User: How can a nanobody grip a site that mixes greasy helix faces, charged side chains and a loop with exposed backbone? The target is a DUF4124 domain-containing protein from Xanthomonadales.

Target: MQTLFAIALALNVSLPGATYKCRDAQGNWTAQACISAAPLPESDYIRQQRLRQAVYKQRRDVRDRLSMYCFRQDTRGSLYDCVDQQMLAYDIINQLAKQLGPISPNSAKLAGCMAENLDARSQATDYRRTMECYFLR

Starting nanobody: QVQLVESGGGLVQAGGSLRLSCAASGINVSASTVAWYRQDPGKQRALVARILLNGGTIYDDSVKGRFTISRDNAKNTVHLQMNSLKPEDTAVYYCNASYLFEVEEYWGQGTQVTVSS

Here is the predicted structure of the unmutated complex.
């Protein structure tokens, strides 16, 4: 946990539960209000609510798969310790993916590391091993 | 800025083949889940085929064995090979992509496929 926490601080990773934010003209996340001059505020509002709900559902689904993975892989400590460490790594890697952006060559490296560490039984990615693959290779 | 541009649609006789292409810019298809959807008039878009980060594929039951999704990372392009086409395959086909874990999706403008009897 402490090593993952230090990596999160170095990457300026937002912890779970962060409020939704808008992108600015450069595509960076910002706390600034999402002011639109267009006559579509309600469809944009509905879209943003749907995206927020999708993020919560995705995170819950990831945790559920990791619970199955950790149950079968429990070699040290409790199931909750394994799941908590994997969820922290997931959040760090999720934020790393956002910082890299969709055209960086390093996004392809990260995707490759994730694919290498997919467990077929649980359909979970081992995010700790993904971090080792990305940062140490 | 992400752009997806579909091509390869058109008119074809039943039993024929088409190859749809989705050229991506602003997003690495090697780091994305990419899919083809179809839309019939007055209906919601429906999944046709998806290719996952690990190369795994998912197909709608109605197209299994006839359609093949593939990825060309060097050209940053995804393809849908459509064989043994039926009039029921007539629709607008859309490319869809999502980068890694992001829930934000990107869509192309669509390409018309028309299969005549």
């Amino acid at each position: 946990m402490q090593t993952l926490f230090a990596i999160a601080l170095a990457l300026n990773v937002s912890l779970p539960g962060a409020t939704y934010k808008c992108r600015d003209a450069q595509g960076n996340w910002t706390a600034q209000a999402c002011i639109s001059a267009a006559p579509l505020p309600e469809s944009d509002y509905i879209r943003q609510q749907r995206l927020r709900q999708a993020v919560y559902k995705q995170r819950r689904d990831v945790r559920d798969r990791l619970s199955m993975y950790c149950f079968r892989q429990d070699t040290r400590g409790s199931l909750y310790d394994c799941v908590d460490q994997q969820m922290l790594a997931y959040d760090i890697i999720n934020q790393l993916a956002k910082q890299l952006g969709p055209i960086s060559p390093n996004s392809a490296k990260l995707a490759g590391c994730m694919a290498e560490n997919l467990d077929a039984r649980s359909q979970a990615t081992d995010y700790r091993r993904t971090m080792e693959c990305y940062f140490l290779r | 800025q992400v752009q997806l541009v579909e091509s390869g649609g058109g008119l074809v006789q039943a039993g024929g083949s088409l190859r749809l292409s989705c050229a991506a810019s602003g997003i690495n298809v090697s780091a994305s889940t990419v899919a083809w959807y179809r839309q019939d008039p007055g209906k919601q878009r429906a999944l046709v085929a998806r290719i996952l980060l690990n190369g795994g594929t998912i197909y709608d039951d109605s197209v299994k064995g006839r359609f093949t999704i593939s990825r060309d990372n060097a050209k940053n392009t995804v393809h849908l090979q459509m064989n043994s086409l039926k009039p029921e395959d007539t629709a607008v086909y859309y490319c869809n992509a999502s980068y890694l874990f992001e829930v934000e999706e990107y869509w192309g403008q669509g390409t018309q496929v028309t299969v005549s009897s």

Expert: It has to cover nonpolar surface while giving buried polar groups partners to replace water. Everything said here about structure and binding comes from computation, not measurement. Numbering runs sequentially along each chain, without an antibody scheme.

User: How does the nanobody with N28→E and L53→R compare with the start?

Expert: It falls far short in predicted affinity. Binder N28, in CDR1, hydrogen-bonds to target S107 and the backbone of P102, I103 and S104, while CDR2's L53 only grazes target A111 and M114. The variant has no reliable pose, and neither swap can be blamed alone. The start remains the current lead.

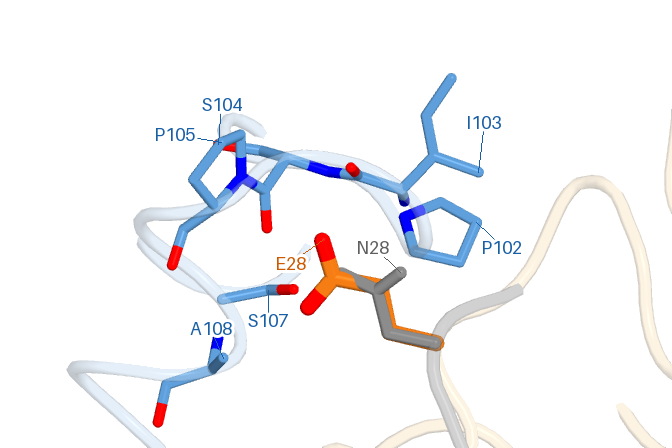
N28→E laid onto the earlier pose near target P102, I103, S104 and S107, with the old side chain gray, the new one orange and target residues blue. Dashes in these pictures mark polar contacts in a single prediction; the text counts only contacts that most of the models share.

User: How is binding affected by L100→I?

Expert: Positively, in the prediction, and this becomes the current lead. In CDR3, leucine rests against target A97, L110 and A111; isoleucine keeps the first two. Its branching may suit this nonpolar patch, though the contacts alone don't explain the gain.

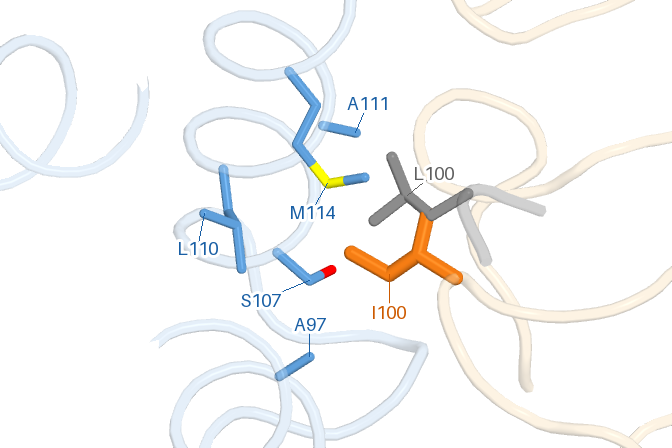
L100→I beside target A97, L110 and A111.

User: Does Y99→W gain or lose affinity?

Expert: It loses a great deal of predicted affinity. CDR3's Y99 hydrogen-bonds to the backbone of target A97 and G101 and lies against P102 and S107. Tryptophan is bulkier and lacks the hydroxyl, which may be why no dependable pose emerges.

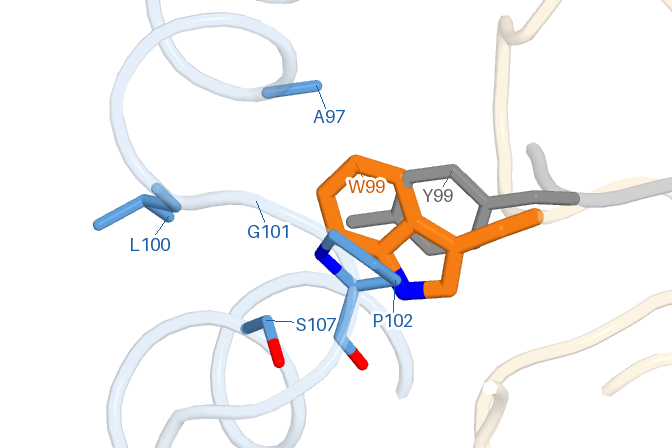
Y99→W beside target A97, G101, P102 and S107.

User: Does I100→V make this a weaker binder?

Expert: Yes, much weaker, as modelled. Isoleucine touches target A97 and L110, whereas valine meets only M114. One carbon smaller, it probably underfills the patch.

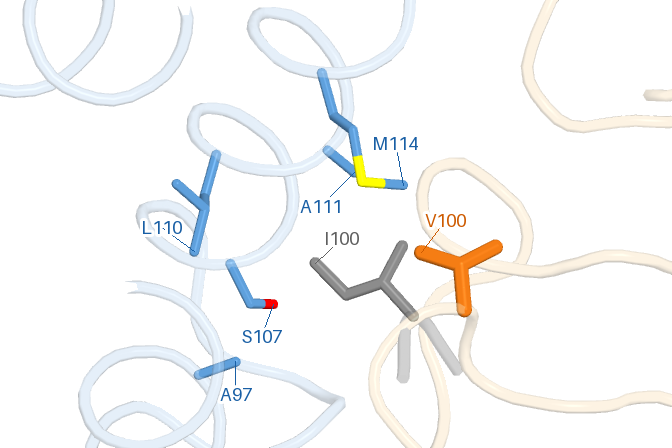
I100→V beside target A97, L110 and M114.

User: With N28→L and S98→K, would the binder hold on more firmly?

Expert: Yes, a firmer hold is predicted, and both swaps join the current lead. Binder L28 gives up asparagine's bonds to target I103, S104 and S107, but keeps the backbone bond to P102 and the packing against I103. In CDR3, K98 brushes target Q58, where serine had no lasting contact, and binder Y99 gains a hydrogen bond to target S107. This step doesn't separate the two swaps' contributions.

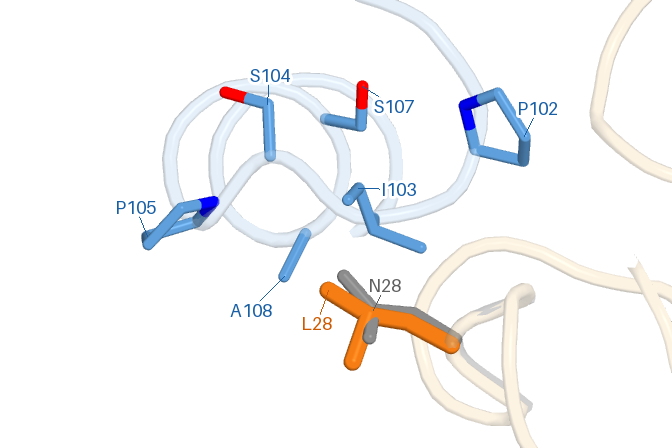
N28→L beside target P102, I103, S104 and S107.

User: How does L28→H with F101→T compare with the current lead?

Expert: It falls short in computed affinity. Binder H28 adds a hydrogen bond to target I103's backbone. CDR3's F101 nestles among target Y90, I93, N94, A97, M114 and Y127; threonine keeps the backbone bond to Q58 and bonds to N94, but packs against just Y90 and M114. Elsewhere, binder K98 gains a bond to target Q58, binder Y99 loses its bond to S107, and binder L53 leaves A111. Lost aromatic burial plausibly outweighs the new bonds, though neither swap is isolated.

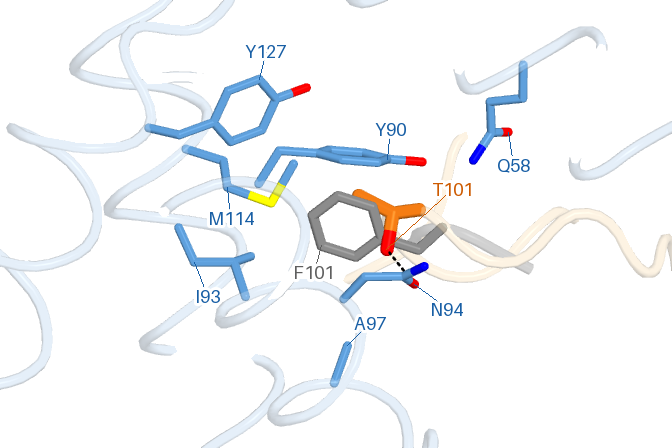
F101→T beside target Y90, I93, N94, M114 and Y127.

User: What does Y99→L do to binding?

Expert: It hurts predicted binding. Leucine loses all of tyrosine's hydrogen bonds and touches only target P102. Binder I100 and E104 also slip off target A97 and L51, respectively. Together with the tryptophan result, this suggests that the spot suits a ring of tyrosine's size tipped with a hydroxyl.

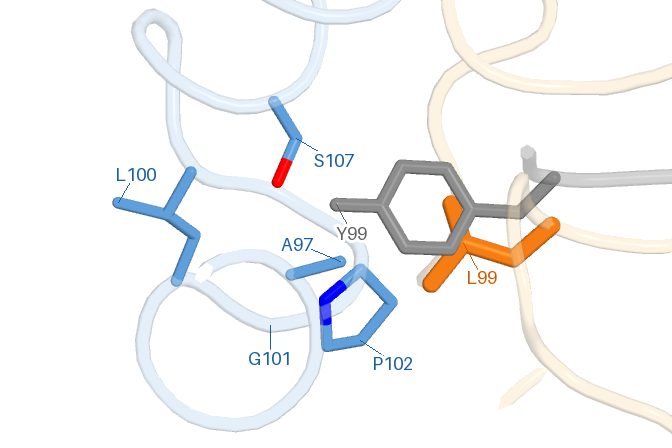
Y99→L beside target A97, G101 and P102.

User: Is affinity gained or lost with E105→S?

Expert: It is gained, by the prediction, so serine enters the current lead. Neither residue at this CDR3 position touches the target steadily, and binder N54 loses contact with target L118, so the contacts offer no explanation.

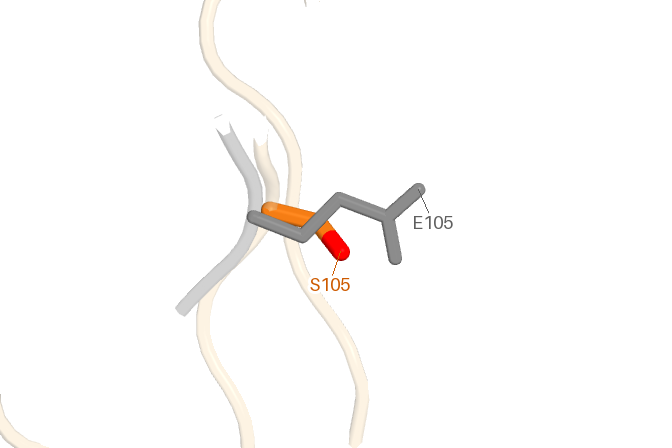
E105→S, with no target residue near enough to draw.

User: Is the binder weaker with I100→F?

Expert: Yes, it is expected to be weaker. In the current lead, isoleucine touches target A97, L110, A111 and M114. Phenylalanine adds S107, and binder N54 regains target L118, but binder F101 and V103 lose target A97 and Q58, respectively. The ring may crowd its CDR3 neighbors.

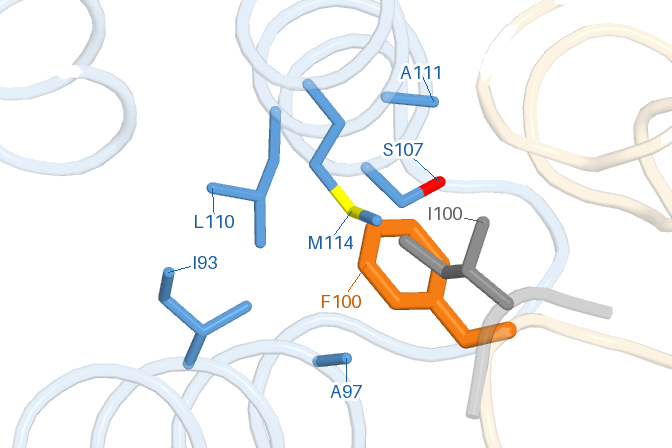
I100→F beside target A97, S107, L110, A111 and M114.

User: Would I27→V give a firmer hold?

Expert: No, the modelled hold is about as firm as before. Both side chains lean on target P102 from CDR1, so the extra carbon seems dispensable. The current lead keeps isoleucine.

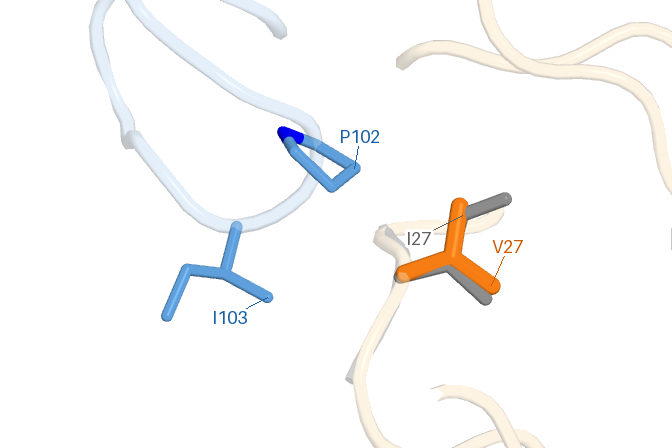
I27→V beside target P102 and I103.

User: How does E102→G with E104→Y measure up to the current lead?

Expert: Its predicted binding falls far below it. In CDR3, E102 only skims target Q58, while glycine bonds to it through the backbone. Binder E104 forms a salt bridge with target R47 and rests on L51; tyrosine keeps that packing but trades the bridge for a bond to L51's backbone. Glycine's flexibility or tyrosine's bulk could be responsible.

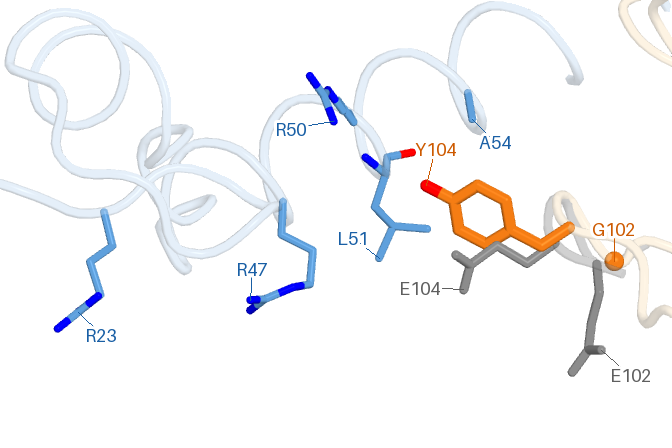
E104→Y and E102→G with target R47, R50, L51 and A54.

User: How is binding affected by E104→D?

Expert: Hardly at all, as computed, and glutamate stays. The shorter aspartate loses the salt bridge to target R47 and only just reaches L51. The bridge thus appears inessential, at least while the negative charge remains.

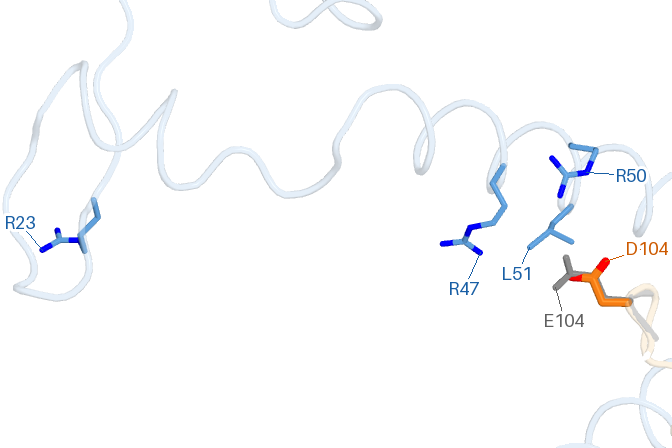
E104→D beside target R47, R50 and L51.

User: Does V103→Y gain or lose affinity?

Expert: It loses predicted affinity. CDR3's V103 sits against a target helix at A54, V55 and Q58. Tyrosine adds target L51, but binder E104 loses its bridge to R47. Since that bridge seems expendable, the cost may come from accommodating a large ring.

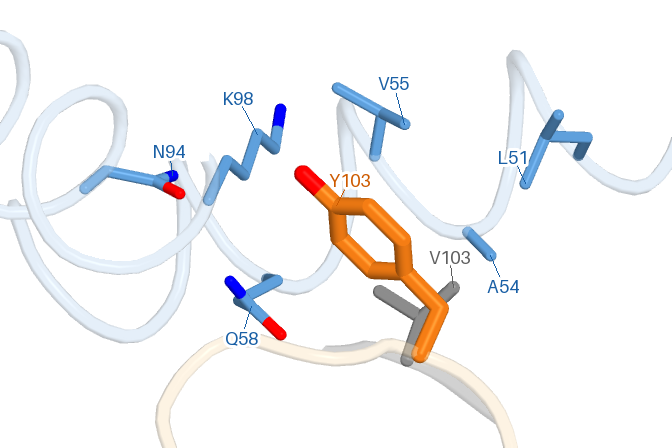
V103→Y beside target L51, A54, V55 and Q58.

User: Does E102→N weaken the binder?

Expert: No, it is predicted to be about equivalent, and the current lead stands. Both residues merely graze target Q58, so the charge here probably matters little.

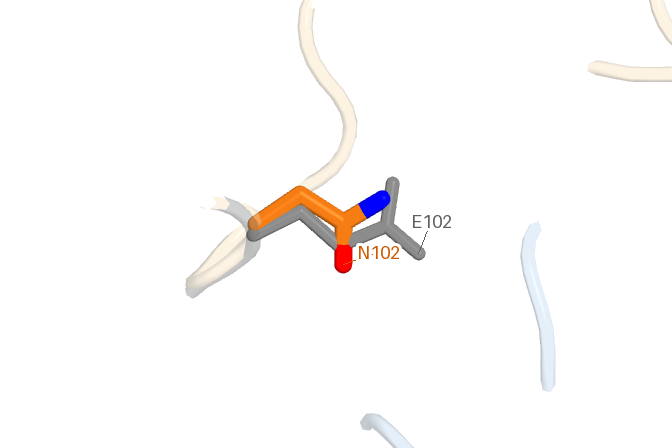
E102→N, with no target residue near enough to draw.

User: Would G26→A with L28→F hold the target more firmly?

Expert: No, less firmly, in the model. Binder position 26 scarcely meets target P102 and I103 either way. Binder F28 keeps leucine's contacts and adds target S104 and P105, while binder N54 regains target L118. These added contacts don't explain the loss, and either swap could cause it.

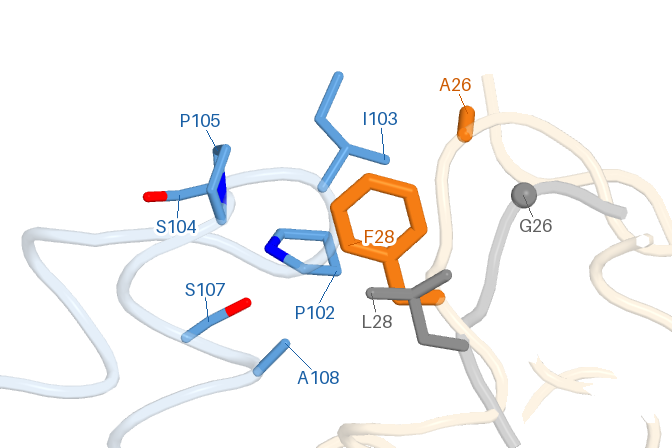
L28→F and G26→A with target P102, I103, S104 and P105.

User: How does V103→P compare with the current lead?

Expert: It falls short in expected affinity. Proline keeps target A54 and V55 but loses Q58. Binder I100 also leaves target A111, and binder E104's salt bridge breaks. Proline's constrained backbone may reshape CDR3.

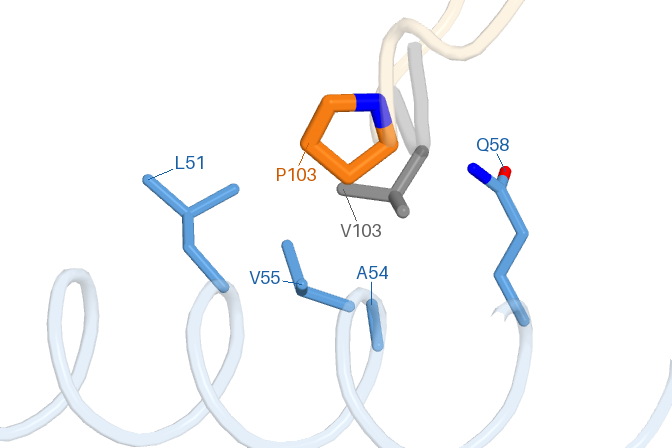
V103→P beside target A54, V55 and Q58.

User: Which design comes out best, and what does this target want?

Expert: The best carries N28→L, S98→K, L100→I and E105→S. It is predicted to bind far better than the start, with a confidently modelled interface.

Its sequence: QVQLVESGGGLVQAGGSLRLSCAASGILVSASTVAWYRQDPGKQRALVARILLNGGTIYDDSVKGRFTISRDNAKNTVHLQMNSLKPEDTAVYYCNAKYIFEVESYWGQGTQVTVSS

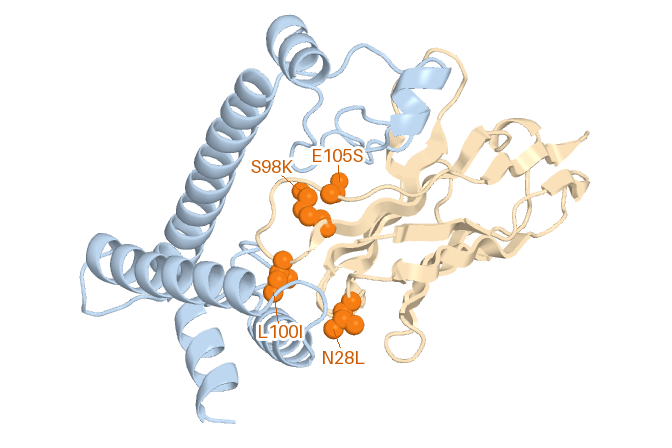
The whole final complex, with the target pale blue, the binder pale orange and side chains that differ from the start as orange spheres.

The predictions favor an interface carried by the binder's CDR3: tyrosine at 99 to bond with target backbone, isoleucine at 100 to fit the nonpolar patch, and compact valine at 103 against the helix. Phenylalanine at 101 fills a largely hydrophobic pocket, though its only replacement comes in a paired swap. In CDR1, they favor a backbone bond from position 28 to target P102, with leucine there accompanied by lysine at binder position 98.

Serine is preferred to glutamate at binder position 105, and conservative swaps at 27, 102 and 104 are tolerated. The predictions argue against replacing Y99, shrinking or enlarging I100, or putting a large ring or proline at 103, and against assuming that more contacts mean a better design.